# Editing a nanobody against an archaeal YkgJ family protein

The target is a YkgJ family cysteine cluster protein from Archaea, possibly a single domain of it. The nanobody's site spans helices, strands and loops, with a mix of hydrophobic and charged side chains.

Target sequence: MDKFICHGCAKCCKKFGPKGLPLFEFEKKKAKEIALRKGIAINILPTEVFLDKKSGQRFAVLYGLFQEPCPFLKDNQCSIYDERFMICRQFPVFSTASFRFAKIKGAPEFMECGNFDTAKQFSQFLSKEFKSIPEIEEYLKNTYETCFDVAKKSNEESERIMDKLIALEKEGKIDLKSVDYKSLKKDEKVLGFSEFLKSIPN

Starting nanobody: EVQLVESGGGLVQAGGSLRLFCAASGFRIILSNQAWLRQAPGKRREWVALIFRMGFFFYADSVKDRFTISRDNAKNTVSLQMNSLKPEDTAIYFCARESRSGDVLWGQGTQVTVSS

The predicted pose of the binder on its target:
Amino acid sequence: MDKFICHGCAKCCKKFGPKGLPLFEFEKKKAKEIALRKGIAINILPTEVFLDKKSGQRFAVLYGLFQEPCPFLKDNQCSIYDERFMICRQFPVFSTASFRFAKIKGAPEFMECGNFDTAKQFSQFLSKEFKSIPEIEEYLKNTYETCFDVAKKSNEESERIMDKLIALEKEGKIDLKSVDYKSLKKDEKVLGFSEFLKSIPN
Amino acid sequence: EVQLVESGGGLVQAGGSLRLFCAASGFRIILSNQAWLRQAPGKRREWVALIFRMGFFFYADSVKDRFTISRDNAKNTVSLQMNSLKPEDTAIYFCARESRSGDVLWGQGTQVTVSS
């Protein structure tokens, strides 16, 4: 059974979206540890930030790595391939249900991969080869098993964060306002999500 | 109870603009995948715009540079700004979200009609 194999085109390693390469809080720690071990400087900023109006605390639920090309790219190969972050490991499967929305068109530039010339060709292939969404999902699961499992785990982590925030809001313990991370002052304190949760009185 | 409710549809002349809204209840839209799809009379449902968790988004080629998807976390809504509308954009527009099981949650749809 064919597996996804990186061909070293480095397209997804050279260009991220406007919020950088997305990282969960636990991945920010991992990235810093790897960077220290390798003697590499990295620039990670909070990108999905809330202000809790009850405590006055700002916290982040997502971060971005803002260096392009990726600081771990060496000779068009990922120097940390076996330790890649979830967003890199789940490529080309962004969501367990992404293909149920529609045929894939106009994929973001970092979704392009040497295995598929364009997102259009990939969408056309899936549309021609399979009659139903369950068949497409079975093909992706069998062909990209590791990527599909990582995409599922990434979705589960996102849902865990959302569930905790909803529960705290319903209990009246927090009152959230979204913050544009670009408006943050350089010295402004932004807690990690886990630290924020510990700071909420019972 | 998890729900998506679309609004903002209507009749507009070609070249005009409309803004669609998708109000979510029973979950927070941040860090989740949402989409706008549309279905024209006698046609298959087609993808229009996606917003992935972490804030990445993209568009179908037929609407690129004319439509803009956005997310308002405070109001728990996803919107679709539709500019330079063409008769070919006439359709029922649906908001959709990926559930925890991987199934898709759909709204009821809102009609957009573009007259020539």
């Amino acid at each position: 059974m064919d597996k996804f194999i990186c061909h070293g085109c480095a397209k997804c390693c050279k260009k991220f979206g406007p919020k950088g390469l997305p990282l969960f809080e636990f991945e920010k720690k991992k990235a810093k540890e790897i960077a220290l071990r390798k003697g590499i400087a990295i620039n990670i900023l909070p990108t999905e930030v809330f202000l809790d109006k009850k405590s006055g605390q700002r916290f982040a639920v997502l971060y971005g790595l803002f260096q392009e090309p990726c600081p771990f790219l060496k000779d068009n190969q990922c120097s940390i391939y076996d330790e890649r972050f979830m967003i890199c490991r789940q490529f080309p499967v962004f969501s367990t249900a992404s293909f149920r929305f529609a045929k894939i068109k106009g994929a973001p530039e970092f979704m392009e991969c040497g295995n598929f010339d364009t997102a259009k060709q990939f969408s056309q292939f899936l549309s021609k080869e399979f009659k139903s969404i369950p068949e497409i999902e079975e093909y992706l699961k069998n062909t990209y098993e590791t990527c599909f499992d990582v995409a599922k785990k990434s979705n589960e982590e996102s849902e865990r964060i959302m569930d905790k925030l909803i529960a705290l809001e319903k209990e009246g313990k927090i009152d959230l306002k979204s913050v544009d991370y670009k408006s943050l002052k350089k010295d402004e304190k932004v807690l990690g999500f886990s630290e924020f949760l510990k700071s909420i009185p019972n | 109870e998890v729900q998506l409710v679309e609004s903002g549809g209507g009749l507009v002349q070609a070249g005009g603009s409309l803004r669609l809204f998708c109000a979510a209840s029973g979950f927070r839209i941040i860090l989740s995948n949402q989409a706008w799809l549309r279905q024209a009379p006698g046609k298959r449902r087609e993808w229009v715009a996606l917003i992935f968790r972490m804030g990445f988004f993209f568009y179908a080629d037929s609407v690129k540079d004319r439509f803009t998807i956005s997310r308002d976390n405070a109001k728990n809504t996803v919107s679709l700004q539709m500019n330079s509308l063409k008769p070919e954009d006439t359709a029922i527009y649906f908001c959709a979200r990926e559930s925890r099981s991987g199934d898709v949650l759909w709204g009821q749809g809102t009609q957009v009609t573009v007259s020539s």

All structures here are models, and the binding effects estimated from them have not been tested by experiment. Residues are numbered sequentially along each chain, without an antibody numbering scheme. Each trial edits the best design so far, called the template, and is compared with it.

## Charged residues of CDR3 and CDR2

What happens when R100D reverses a charge in the binder's CDR3?

Prediction: The edit is expected to hurt. The binder's Arg100 lies against the target's Glu159 and forms salt bridges with both Glu159 and Asp163. The variant cannot be placed with confidence, so its contacts are unknown, but aspartate would probably be repelled by this acidic stretch of helix. The template keeps arginine.

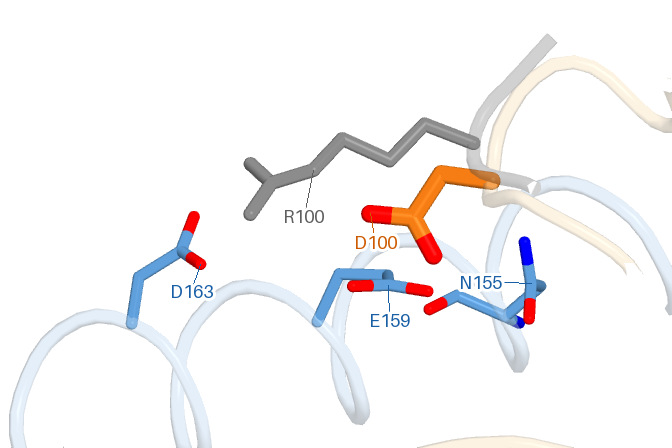
R100D is laid onto the template's pose near target Glu159 and Asp163, with the old side chain gray, the new one orange and target residues blue. Dashes in these pictures mark polar contacts in a single prediction; the text counts only contacts that most of the models share.

How does R53K, an exchange of basic residues in CDR2, fare?

Prediction: It ranks about level with the template. Arg53 touches the target's Ser158 and hydrogen-bonds to it. Lysine still touches Ser158 but bonds to the target's Asn155, while the binder's Ala74 gains contact with target Lys177. One hydrogen bond seems to stand in for another, and the edit is not kept.

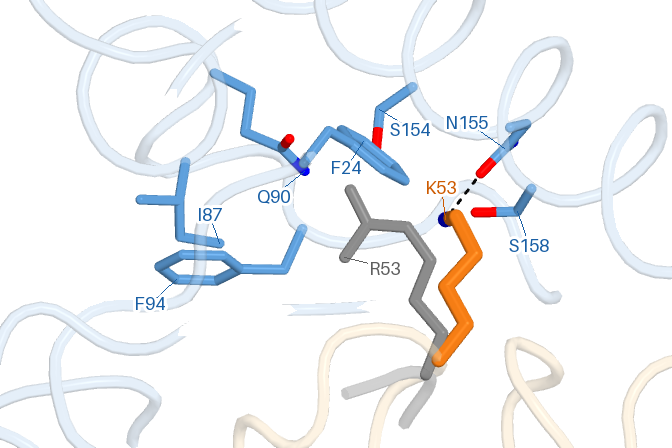
R53K is shown with target Ser154, Asn155 and Ser158.

What does E98I do in CDR3?

Prediction: The design ranks far lower. The binder's Glu98 hydrogen-bonds to target Ser95 and to the backbone of target Ala97, against which it also rests. Isoleucine's side chain can make neither bond. That is a likely cause, although the variant has no reliable pose to inspect.

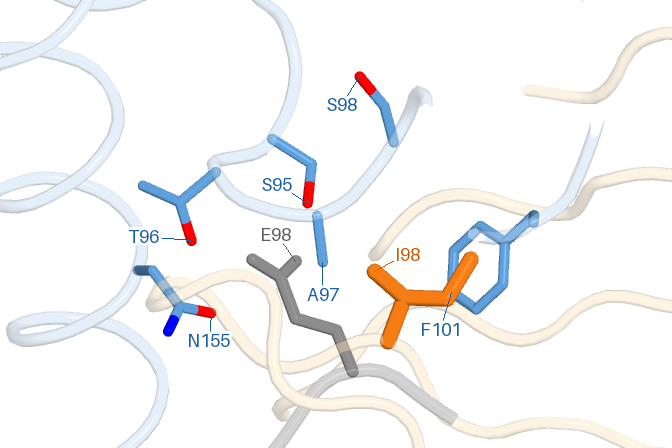
E98I is overlaid on the template's pose beside target Ser95, Thr96 and Ala97.

And E98F, which puts an aromatic ring there?

Prediction: This edit is predicted to diminish binding sharply, and the pose is again uncertain. Two differently shaped hydrophobic residues fare alike, which suggests that the target's Ser95 and Ala97 call for a hydrogen-bonding partner. Glu98 stays.

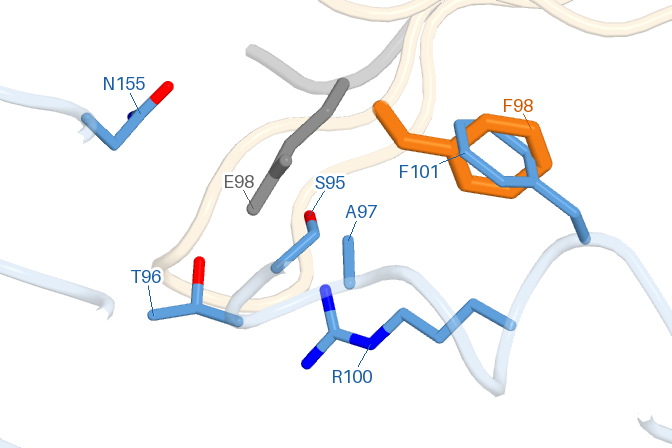
E98F is overlaid on the template's pose beside target Ser95, Ala97 and Phe101.

## CDR1 and CDR2

What follows from R28Y in CDR1?

Prediction: The design ranks higher and becomes the template. Arg28 leans on the target's Met162 and forms a salt bridge with its Glu169. Tyrosine holds on to Glu169 through a hydrogen bond and lays its ring against target Phe50, Leu165 and Leu176. The gain plausibly comes from covering this hydrophobic patch while still giving the acid a partner.

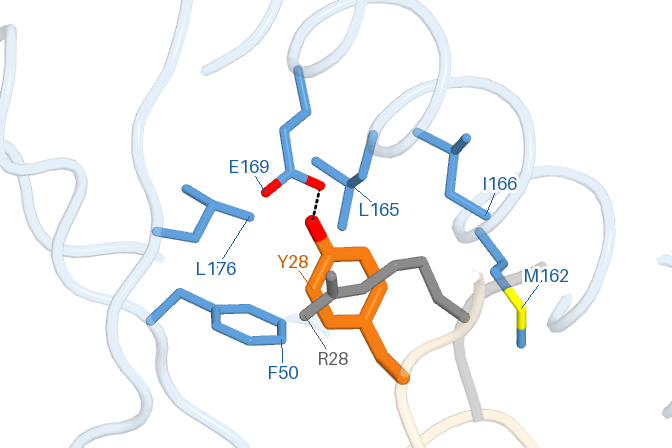
R28Y appears among target Phe50, Leu165, Glu169 and Leu176.

How does S32D, adding an acid to CDR1, compare?

Prediction: It ranks lower and is dropped. Ser32 only grazes the target's Met162, and aspartate finds no lasting contact. The nanobody shifts: its Tyr28 leaves target Phe50, its Leu31 leaves Ile161, and its Arg53 loses the hydrogen bond to Ser158. New binder-to-target contacts, Leu31 to Ile166, Asn33 to Ala97 and a salt bridge from Arg53 to Glu159, apparently do not compensate. A charge beside methionine may be what unsettles the pose.

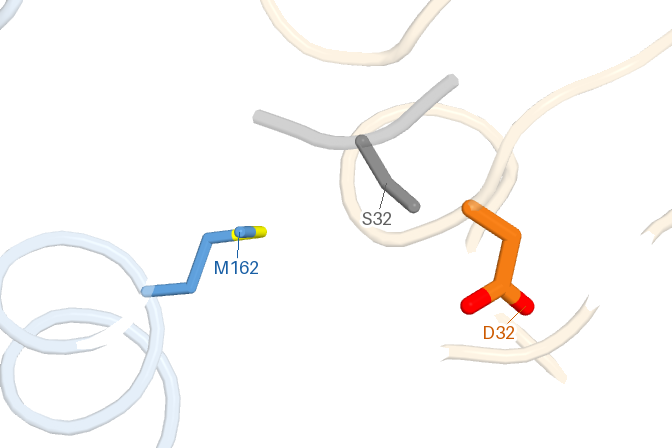
S32D is shown next to target Met162.

What is the effect of G55E in CDR2?

Prediction: The edit is expected to hurt, so glycine stays. Gly55 brushes the target's Pro18, and glutamate only skims the same loop, from Gly17 to Lys19. Elsewhere, the binder's Trp47 loses a hydrogen bond to the backbone of target Gly106, and its Phe58 parts from Phe110, though its Tyr28 and Glu98 gain packing with Met162 and Ser95, respectively. The added side chain may disturb the fit while offering little itself.

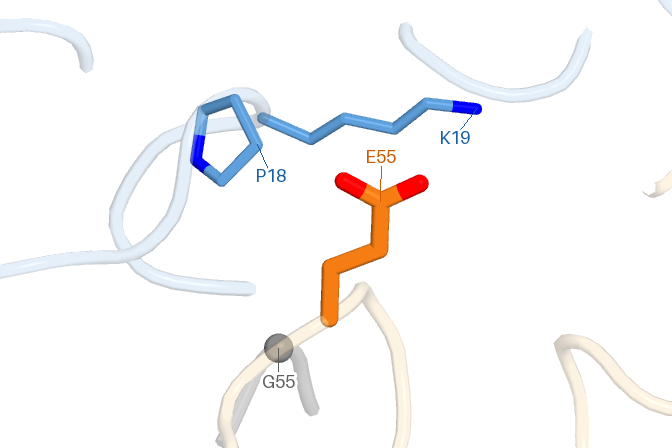
G55E is shown beside target Pro18 and Lys19.

What comes of I30V, which trims one carbon from a CDR1 side chain?

Prediction: The edit is predicted to boost binding and joins the template. Isoleucine and valine both rest against the target's strand residues Glu48 and Phe50, so the contacts do not explain the gain.

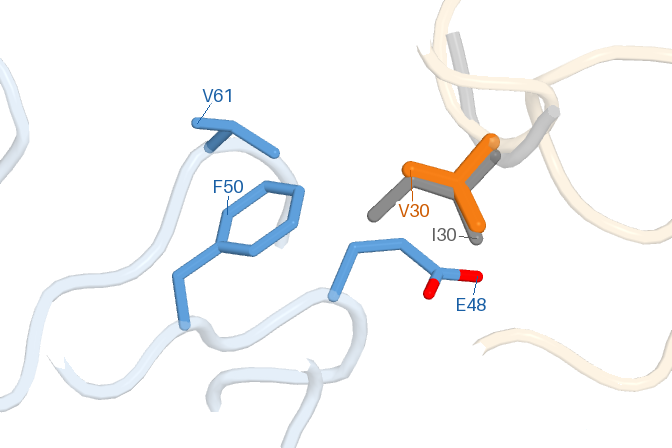
I30V appears with target Glu48, Phe50 and Val61.

How does L31F fare at the next position?

Prediction: It ranks far lower. Leu31 nestles among the target's Val61, Ile161 and Met162. Phenylalanine keeps these and reaches Ser158 and Leu165 too, but the binder's Tyr28 loses target Phe50, and its Arg53 loses both contact with Ser158 and a hydrogen bond to the Ser154 backbone. The ring is probably too bulky, gaining contacts at the expense of other residues. Leucine is retained.

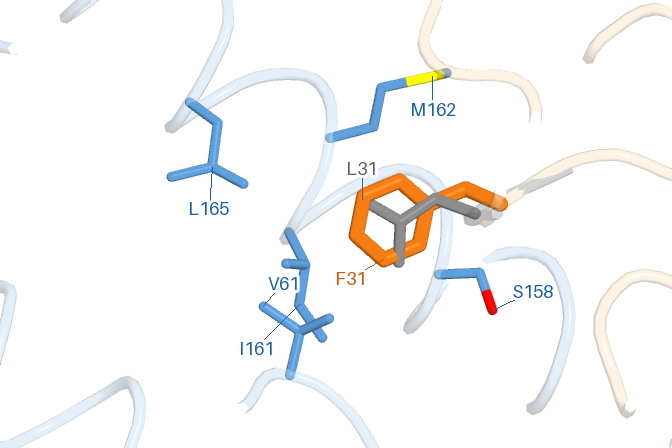
L31F appears among target Val61, Ser158, Ile161, Met162 and Leu165.

What does L50M do in CDR2?

Prediction: The ranking is essentially unchanged. Leu50 sits against the target's Phe101, and the longer, more flexible methionine touches both Phe101 and Pro108. Either hydrophobic side chain seems adequate, and the template keeps leucine.

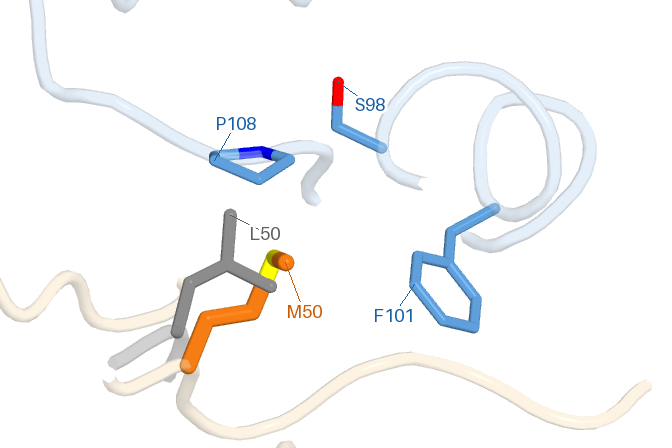
L50M is shown with target Ser98, Phe101 and Pro108.

## The patch around the target's Glu169

What happens when Y28F removes the tyrosine's hydroxyl?

Prediction: The design ranks lower. In the current template, Tyr28 contacts the target's Phe50, Met162, Leu165, Ile166 and Leu176 and hydrogen-bonds to Glu169. Phenylalanine retains only Phe50, Ile166 and Leu176. The hydroxyl's bond appears to matter, perhaps partly by holding the ring in place.

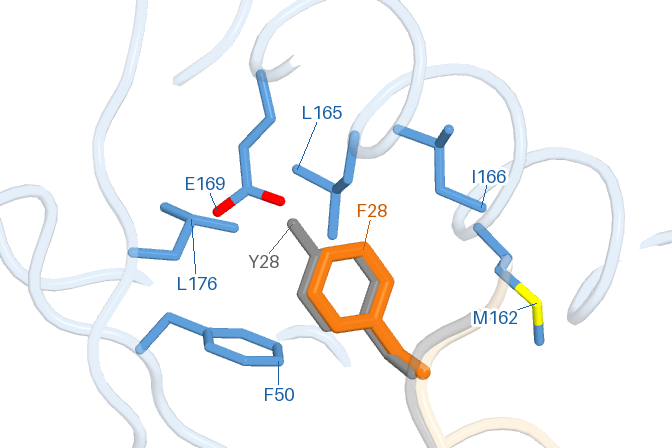
Y28F appears with target Phe50, Ile166, Glu169 and Leu176.

What about Y28K, which places a positive charge there?

Prediction: The edit is predicted to diminish binding. Lysine forms a salt bridge with the target's Glu169 but keeps only Ile166 of tyrosine's hydrophobic partners. The binder's Phe27 also loses target Met162, and its Leu37 and Leu50 lose Phe101. Charge pairing does not seem to replace the ring's broad coverage.

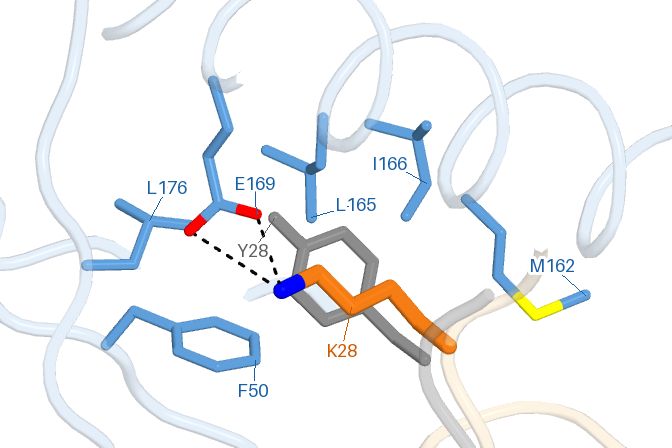
Y28K is shown near target Met162, Ile166 and Glu169.

And Y28L, with an aliphatic side chain?

Prediction: This too ranks lower, and Tyr28 remains. Leucine reaches only the target's Met162 and Leu165 and cannot hydrogen-bond to Glu169. Of the residues tried here, only tyrosine combines wide hydrophobic contact with a bond to that acid, which likely explains its lead.

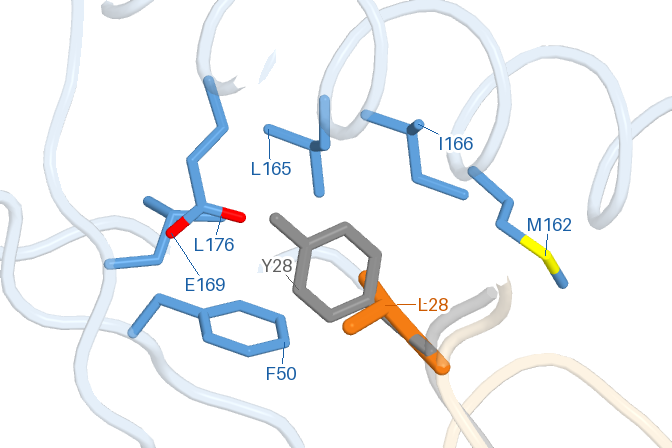
Y28L is shown near target Met162, Leu165 and Glu169.

## Uncharged residues of CDR3 and CDR2

How does S99Y in CDR3 compare?

Prediction: It is expected to make little difference and is not adopted. Ser99 lightly touches the target's Asn155 and Glu159, and tyrosine settles against nothing on the target. The binder's Leu50, Phe52 and Met54 lose contact with target Phe101, Ser95 and Ile87, respectively, at no evident cost.

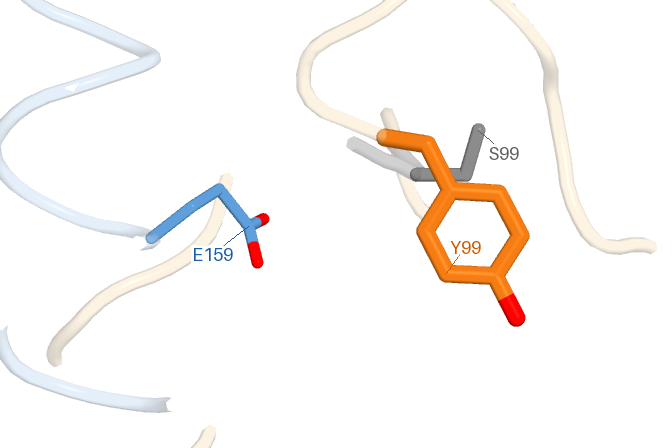
S99Y appears beside target Glu159.

What follows when M54G removes a CDR2 side chain?

Prediction: The edit is expected to help and is carried forward. Met54 lies against the target's Pro22, Phe24 and Ile87, whereas glycine has only glancing contact with Lys19, Pro22, Glu48 and Leu62. The binder's Phe52 now meets target Ile87 and leaves Ser95, its Glu98 gains packing with Ser95, and its Leu50 loses Phe101. Less bulk or a more flexible backbone may let the loop settle better, though the contacts do not establish the cause.

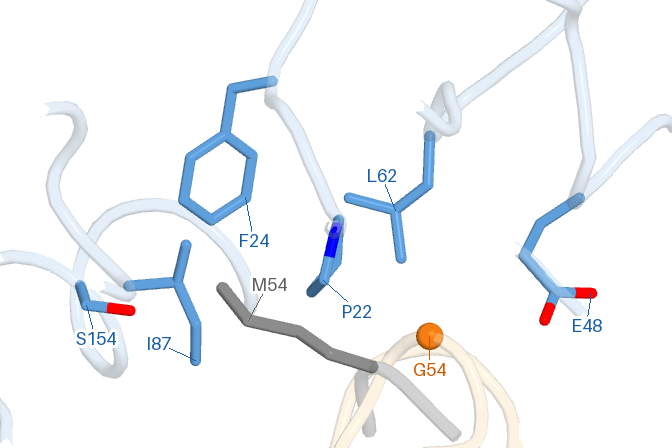
M54G appears with target Pro22, Phe24, Leu62 and Ile87.

## The whole interface

The best design carries R28Y, I30V and M54G. It ranks far higher than the starting nanobody, and its interface is predicted with confidence.

Final nanobody: EVQLVESGGGLVQAGGSLRLFCAASGFYIVLSNQAWLRQAPGKRREWVALIFRGGFFFYADSVKDRFTISRDNAKNTVSLQMNSLKPEDTAIYFCARESRSGDVLWGQGTQVTVSS

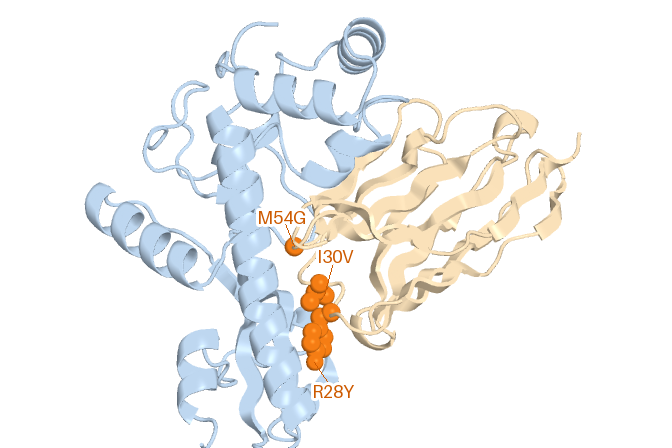
The final complex is shown with the target pale blue, the binder pale orange and side chains that differ from the start as orange spheres.

In CDR1, the predictions favor well-fitted hydrophobic contact. Position 28 does best with tyrosine, whose ring covers the target's Phe50, Leu165, Ile166 and Leu176 while its hydroxyl bonds to Glu169. Valine is preferred to isoleucine at position 30, and leucine strongly to phenylalanine at 31.

In CDR3, they favor matched polar groups: the binder's Glu98 bonding near target Ser95, and its Arg100 facing Glu159 and Asp163. In CDR2, they favor glycine at 54 and 55, and accept arginine or lysine at 53 and leucine or methionine at 50. The binder's Phe52, Phe56 and Phe58 also gather around target Phe94 in the final model, although no trial tests them.

The predictions argue against acids at binder positions 32, 55 and 100, hydrophobic replacements at 98, and extra bulk at 31.